# Mutating a minibinder against a CheW-like protein from Malonomonas rubra

The target is a CheW-like domain-containing protein from Malonomonas rubra, and the binder is an 86-residue minibinder. All structures and binding effects described here are computed, and none is measured.

Target sequence: MTNDFRVEKREEQIRLFMADGFELSATVFLAQYAMFHSGEQTVLDLLLEEDPFLPAKSTDGEFHLIRKRMLSHVCCPVVLDDALGYSERNVRICFPGGVELQGIVKMDLPSHAARLTDYINGGSEFFPLFAEGESYLVNRHLVRNIVLID

Starting design: NNPNETPAQRQKKGAIPEIEELIKLAQRHINDLKKETDEKDIAEYKVLIEFKIAKSRELAEKFGIPTDKIDAVEAAYDAAVAALEQ

Structure prediction before any mutation:
Amino acid sequence: MTNDFRVEKREEQIRLFMADGFELSATVFLAQYAMFHSGEQTVLDLLLEEDPFLPAKSTDGEFHLIRKRMLSHVCCPVVLDDALGYSERNVRICFPGGVELQGIVKMDLPSHAARLTDYINGGSEFFPLFAEGESYLVNRHLVRNIVLID
Amino acid sequence: NNPNETPAQRQKKGAIPEIEELIKLAQRHINDLKKETDEKDIAEYKVLIEFKIAKSRELAEKFGIPTDKIDAVEAAYDAAVAALEQ
């Protein structure tokens, strides 16, 4: 067996938001290929790995091990396959301590039969939220409540 | 034994579970479609199902993955649509 010591990680600049209000602008390191889809590893893939800590390099150069379960949300690019079929709901996500995000949840469910409850309860630990000009990955386990706006 | 994998082989390994998930979700929507009576909801289910079938076929063609499971889900979809039109 040959070790591939020349495999380089992809770097992604993101903003990390902790449940206690701590914020960190940092670089995370992504594999070139995802394990469970045909594309490149995404920040979402990285967050959903079983490892409880996320390695990140802050903009001041320090390395951090970030406990994933302490992340309330992450600001990073998120691309969904938008060809067709997502139902959209405008929501306000409310975290403990009063932090709020407003944006669009895109659900893989019909709009009339689609219920935010089913999407949130049935999905991955992090879900995308699309605010104007920015995307977030939201930790559903650290959401206090969600308000439907539309 | 695979001593070294090409990038395409690695992507194919990821595409297989991706297709299986798309098919699983499509089947769930087909099951829900069978229960629908509202024309708008029926149309939205059709869009969701057709997208997942098309994406599955795109991946299967790109990576040379057999389409037999995709064909089965599409046949189930066609049957469900035909039943609604009666």

The starting design lays two helices against a surface made mostly of loops. On helix 1, the binder's P7, R10 and Q11 gather around target Y33, and P17 rests on target F36. Binder G14 and E18 form hydrogen bonds with target H37 and S38, respectively.

On helix 2, the binder's D41, E44 and Y45 meet the target's P110 to H112 stretch. Binder L48 lies against target G85, L109 and P110, and binder F51 against target D81 and A83. Binder K52 forms a salt bridge with target D108, and binder F63 reaches target S38.

Each mutant is built on and compared with the incumbent, the best design up to that point. Mutations always name binder residues.

1. F51K replaces a phenylalanine on helix 2 that lies against target D81 and A83. With this mutation, the predicted association with the target seems to improve. K51 touches target A83 and L84. Elsewhere, binder L22 reaches target L84, while binder E36 hydrogen-bonds to target H112 and binder Y45 leans on it. A flexible, positive side chain may suit this acidic loop better than an aromatic ring does, although K51 shows no salt bridge. The mutant becomes the incumbent.

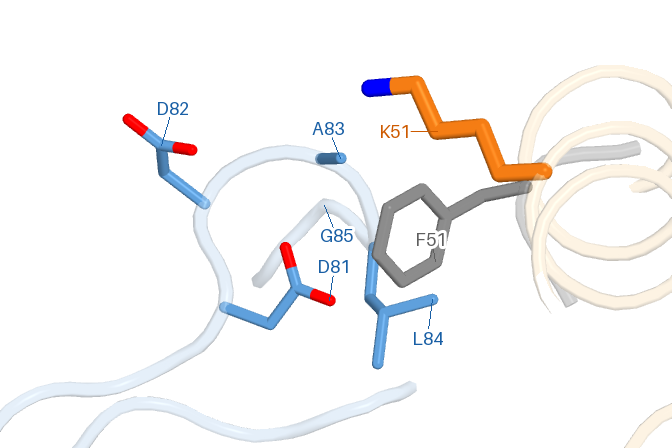
F51K beside target D81, A83 and L84, with the old side chain in gray, the new one in orange and target residues in blue. The close-ups each come from a single predicted structure, whose polar contacts are dashed; some don't hold up in repeat predictions, and the text doesn't count them.

2. E18V and K52Q are made together. E18, on helix 1, rests against target H37 and hydrogen-bonds to both the backbone and side chain of S38. K52, on helix 2, pairs with target D108. The mutations probably leave the binder holding the target far less tightly, according to the prediction. The mutant cannot be placed reliably on the target. Valine's side chain cannot form hydrogen bonds and glutamine has no charge for a salt bridge, so either loss could be responsible. The incumbent stays.

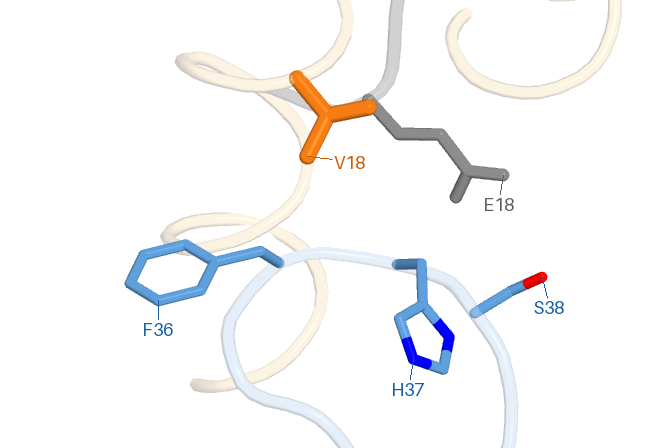
E18V next to target F36, H37 and S38.

3. E18H changes the same glutamate alone, at its contact with target H37 and S38. The computed effect on binding is strongly unfavorable. Again, no dependable model of the complex emerges. Histidine is polar, but its ring probably cannot reproduce the reach and charge of the carboxylate at S38. Changing this position is evidently enough to upset the model, even with binder K52 intact. The mutation is dropped.

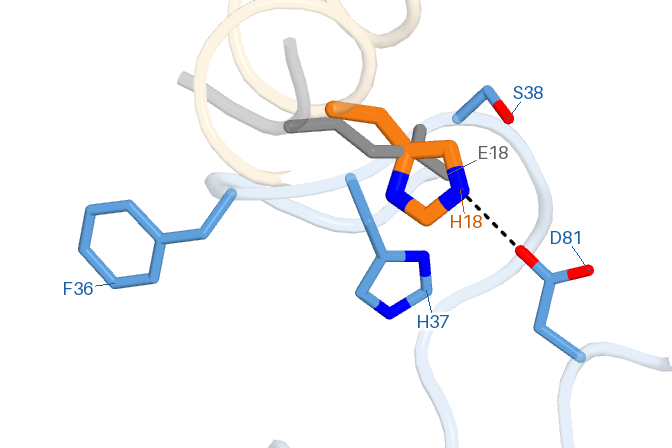
E18H with target F36, H37, S38 and D81.

4. L59A shortens a leucine on helix 2 that only grazes target S38. The mutant underperforms the incumbent in predicted binding. A59 makes no lasting contact with the target. So little contact is lost that the cause may be indirect: leucine could help support the binder's own packing near S38. The incumbent keeps its leucine.

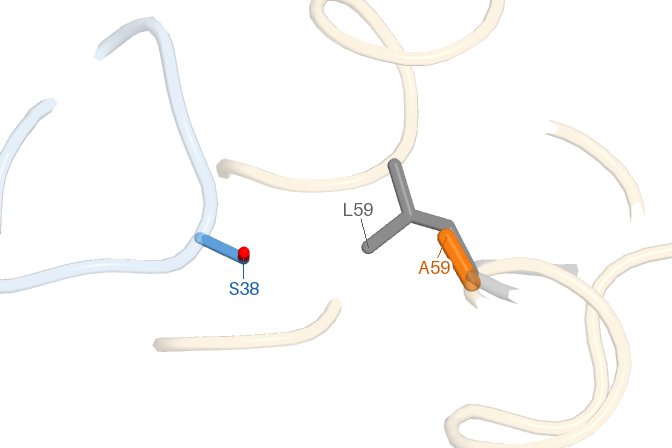
L59A near target S38.

5. A15F puts an aromatic ring on helix 1, where alanine lightly brushes target H37 and S38. With A15F, the modelled association seems to deteriorate sharply. The model settles on no trustworthy binding arrangement. The likely reason is a lack of room, since the helix runs close to the target loop here and a large side chain could push the two apart. The mutant is set aside.

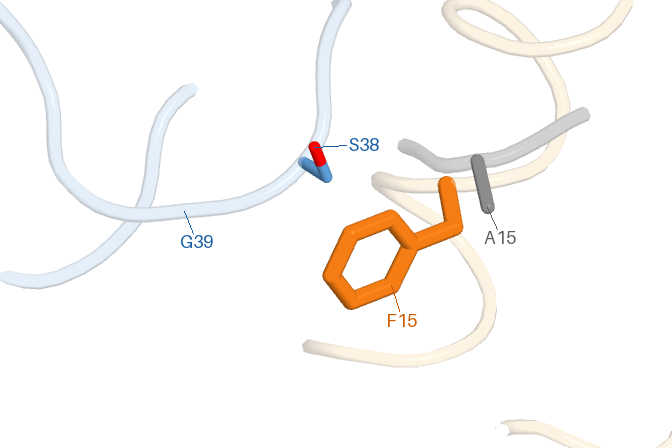
A15F beside target S38 and G39.

6. L59F enlarges the helix 2 leucine that sits at the fringe of target S38. The mutation is predicted to leave the binder attached less tightly. F59 makes only the same glancing contact, and the distant hydrogen bond from binder E36 to target H112 disappears. With both a smaller and a larger residue faring worse, leucine seems to fit this space well, though the contacts do not show why. The incumbent is unchanged.

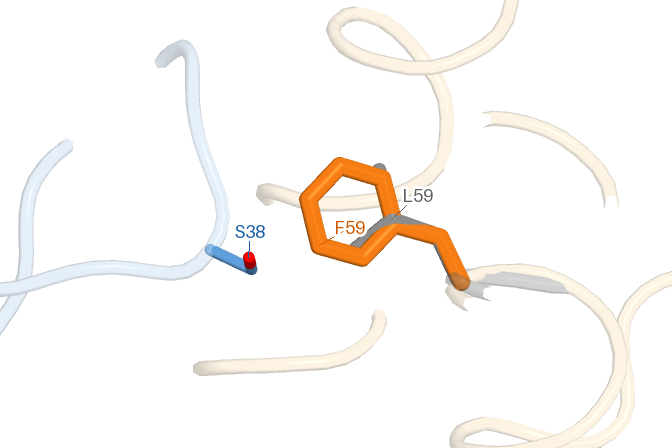
L59F near target S38.

7. L48F changes a helix 2 leucine that lies against target G85, L109 and P110. The computed verdict on binding is favorable. F48 keeps those partners and adds target Y86 and D108, while binder K55 comes into contact with target D81. Glycine leaves its backbone exposed and proline pairs well with aromatic rings, so a broad, flat side chain probably covers this patch more fully. This mutant takes over as the incumbent, carrying F51K and L48F.

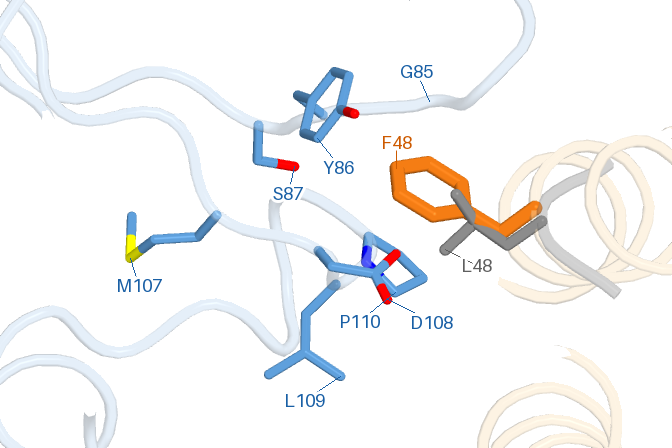
L48F among target G85, Y86, D108, L109 and P110.

8. E44M replaces a helix 2 glutamate that touches target P110 and S111 and hydrogen-bonds to the backbone and side chain of S111. In predicted binding, the mutant performs much like the incumbent. M44 gives up those hydrogen bonds and lies against target S87 and P110. Binder H29 gains hydrogen bonds to target D108, and binder D41 shifts its packing from target H112 to P110. Binder E36 and Y45 lose touch with H112. The gains and losses appear to cancel, and the incumbent keeps E44.

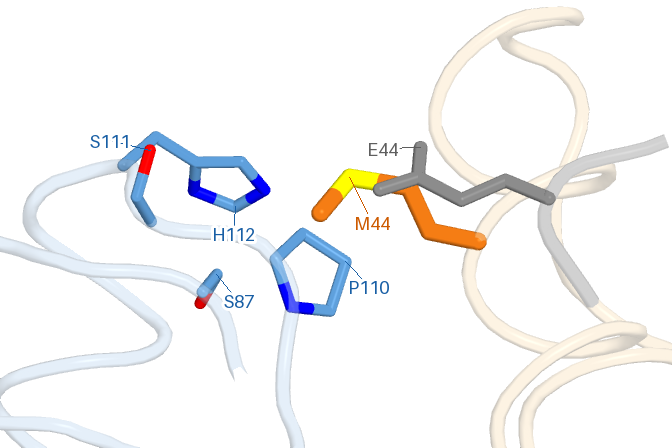
E44M with target S87, P110, S111 and H112.

9. R10Y and L22I both alter helix 1, where R10 rests on target Y33 and L22 touches target L84. With these mutations, the predicted association seems to hold. Y10 still meets Y33, whereas I22 has no consistent contact with the target. Either both changes matter little or one offsets the other, and this mutant cannot tell us which. Neither is carried forward.

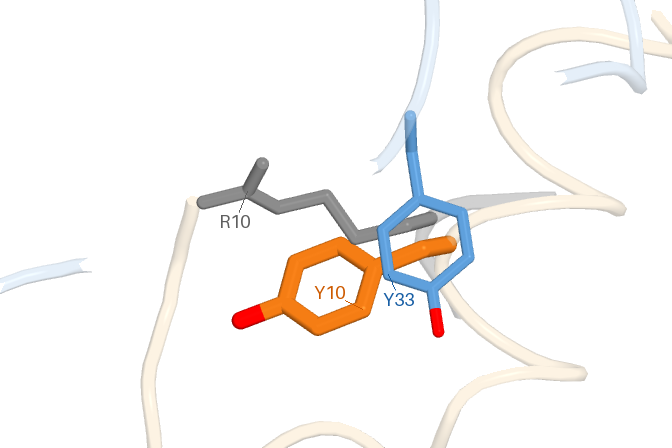
R10Y beside target Y33.

10. G14N adds a side chain to the helix 1 glycine whose backbone hydrogen-bonds to the backbone of target H37. The mutation probably leaves the binder gripping the target much less tightly in the model. N14 hydrogen-bonds to the backbones of target M35 and H37 and touches F36 and H37. However, the direct backbone pairing is gone, and binder P17 comes away from F36. Glycine likely permits a close approach that the asparagine obstructs, so new contacts need not mean a better fit. The incumbent remains.

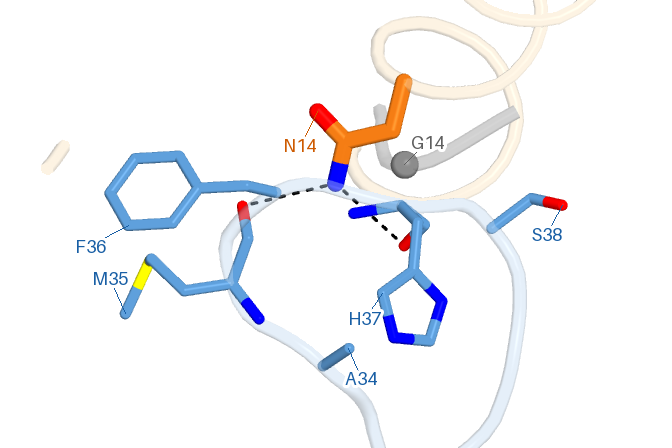
G14N along target M35, F36 and H37.

11. A15E places a charged side chain on helix 1, where alanine skims target H37 and S38. Its predicted effect on binding is strongly unfavorable. E15 touches and hydrogen-bonds to target S38, but binder F63 loses its contact with that serine. Glutamate and phenylalanine differ in chemistry and both fare badly at position 15, which points to size as the shared problem. Alanine is retained.

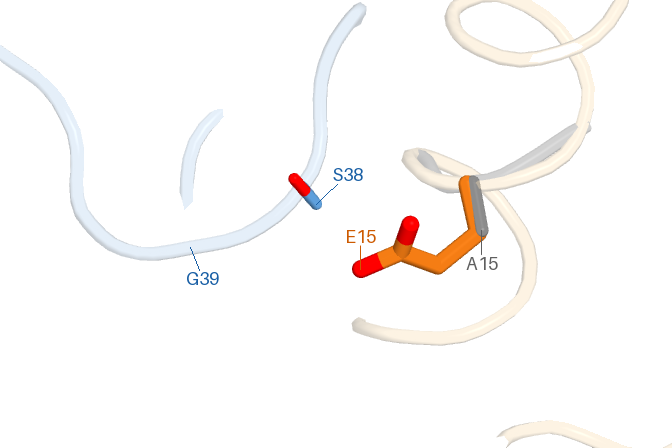
A15E beside target S38 and G39.

12. R10I and H29N are combined on helix 1. R10 lies against target Y33, and H29 makes marginal contact with target D108 and L109. The mutant outperforms the incumbent in computed binding. I10 stays on Y33, and N29 only brushes L109. Isoleucine may offer the tyrosine ring a compact nonpolar surface, or asparagine may fit the edge of the interface more easily. The contacts change too little to explain the gain, and neither mutation can be credited alone. Both join F51K and L48F in the new incumbent.

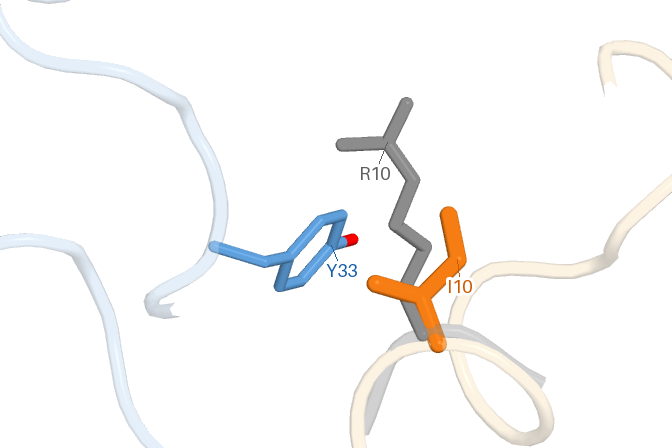
R10I beside target Y33.

13. E18A and E44N replace a glutamate on each helix. E18 touches target H37 and hydrogen-bonds to S38, while E44 touches target P110 and now hydrogen-bonds to S111 and H112. With this pair, the predicted association seems to deteriorate greatly. No credible docked arrangement is found. E18A is the stronger suspect, because every replacement of E18 has had this result and position 44 accepted methionine. A contribution from E44N cannot be excluded. The incumbent stands.

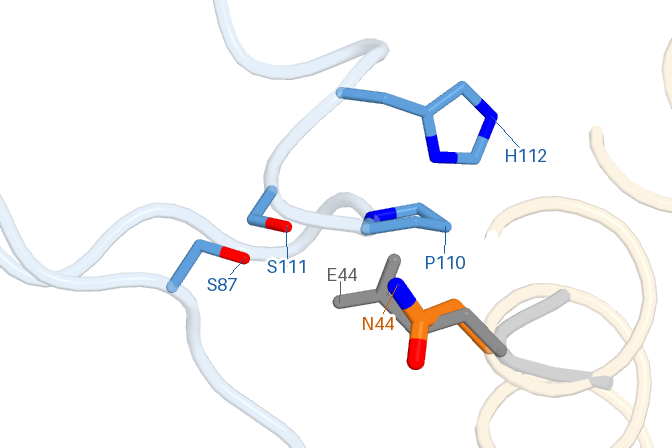
E44N, with the mutant laid onto the earlier design's pose, near target S87, P110, S111 and H112.

14. F48L restores the original leucine on helix 2, where phenylalanine covers target G85, Y86, D108, L109 and P110. The binder is expected to hold the target less tightly as a result. L48 keeps these partners except Y86. Binder N29 gains a hydrogen bond to the backbone of target D108, but binder P7 leaves target Y33, and binder E36 and E44 lose their hydrogen bonds to target H112. The reversal supports the idea that the ring fills this patch better and helps seat the binder. F48 stays.

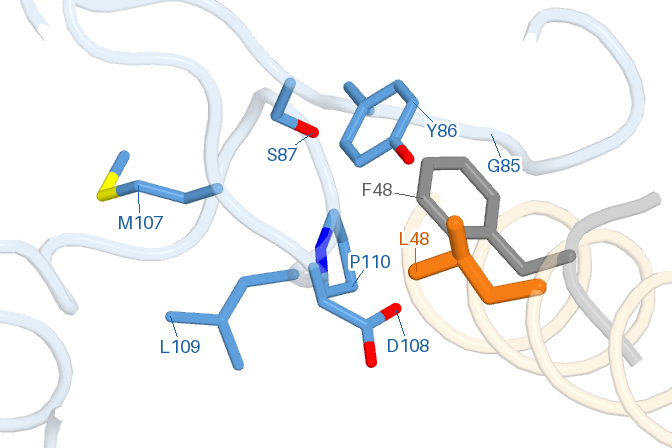
F48L among target G85, Y86, D108, L109 and P110.

15. I10L and F48V are made together. I10, on helix 1, rests on target Y33, and F48, on helix 2, spans target G85, Y86 and D108 to P110. The computed call on binding is strongly unfavorable. L10 still touches Y33, but V48 reaches only P110, and binder Q11 loses a hydrogen bond that the incumbent makes to the backbone of target S38. Valine is probably too short for the patch, in keeping with the trend from phenylalanine to leucine, although I10L may share the blame. Both mutations are discarded.

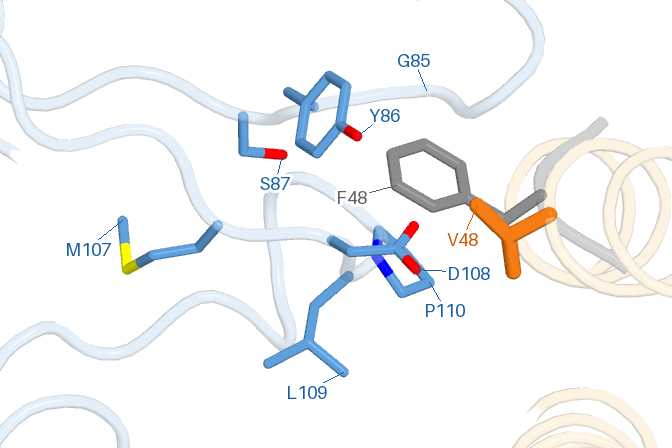
F48V among target G85, Y86, D108, L109 and P110.

16. P17L replaces the helix 1 proline that sits against target F36. The mutant performs about like the incumbent in predicted binding. L17 also lies against F36, while the backbone hydrogen bond between binder G14 and target H37 is lost. Either nonpolar side chain seems able to serve F36. The result also suggests that the penalty for G14N owes more to crowding than to that bond alone. The incumbent keeps P17.

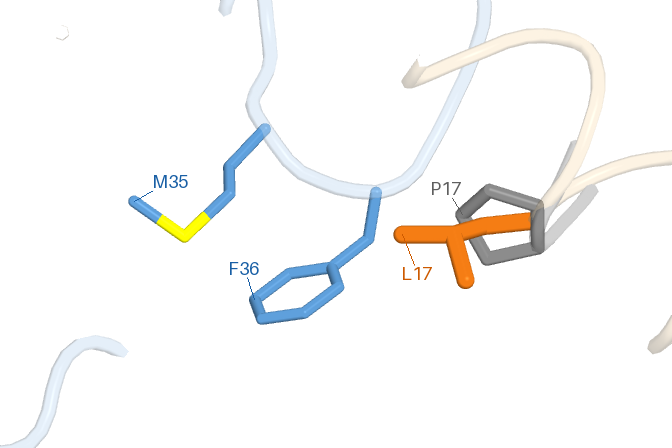
P17L next to target M35 and F36.

The best design overall is mutant 12, which carries R10I, H29N, L48F and F51K. Its predicted binding is far better than that of the starting design, and its interface is modelled with confidence.

Final design: NNPNETPAQIQKKGAIPEIEELIKLAQRNINDLKKETDEKDIAEYKVFIEKKIAKSRELAEKFGIPTDKIDAVEAAYDAAVAALEQ

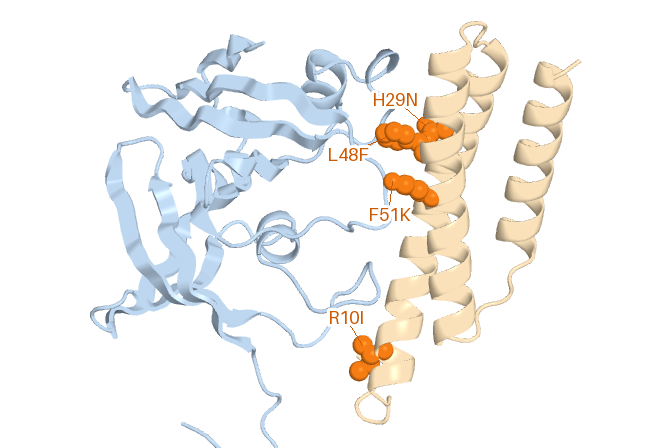
The final complex, with the target in pale blue, the binder in pale orange and the side chains that differ from the start as orange spheres.

Against the target loop from Y33 to S38, the predictions favor a close-fitting helix 1. That means glycine at binder position 14, alanine at 15 and glutamate at 18 to hydrogen-bond with target S38. Enlarging 14 or 15 and replacing E18 are the changes most clearly to avoid, even when a new hydrogen bond appears. Position 17 accepts proline or leucine against target F36. Every side chain tried at position 10 reaches target Y33, and isoleucine there is favored in combination with N29.

On helix 2, the predictions favor phenylalanine at binder position 48 to cover target G85, Y86 and D108 to P110, and they disfavor smaller aliphatic residues there. Lysine is preferred to phenylalanine at 51, beside the target's acidic loop, and leucine to alanine or phenylalanine at 59. Position 44 accepts glutamate or methionine near target P110. In the final model, binder K52 and K55 form salt bridges with target D108 and D81, and binder E36, D41 and Y45 engage target H112. These contacts look worth keeping, though none of these residues is tested alone.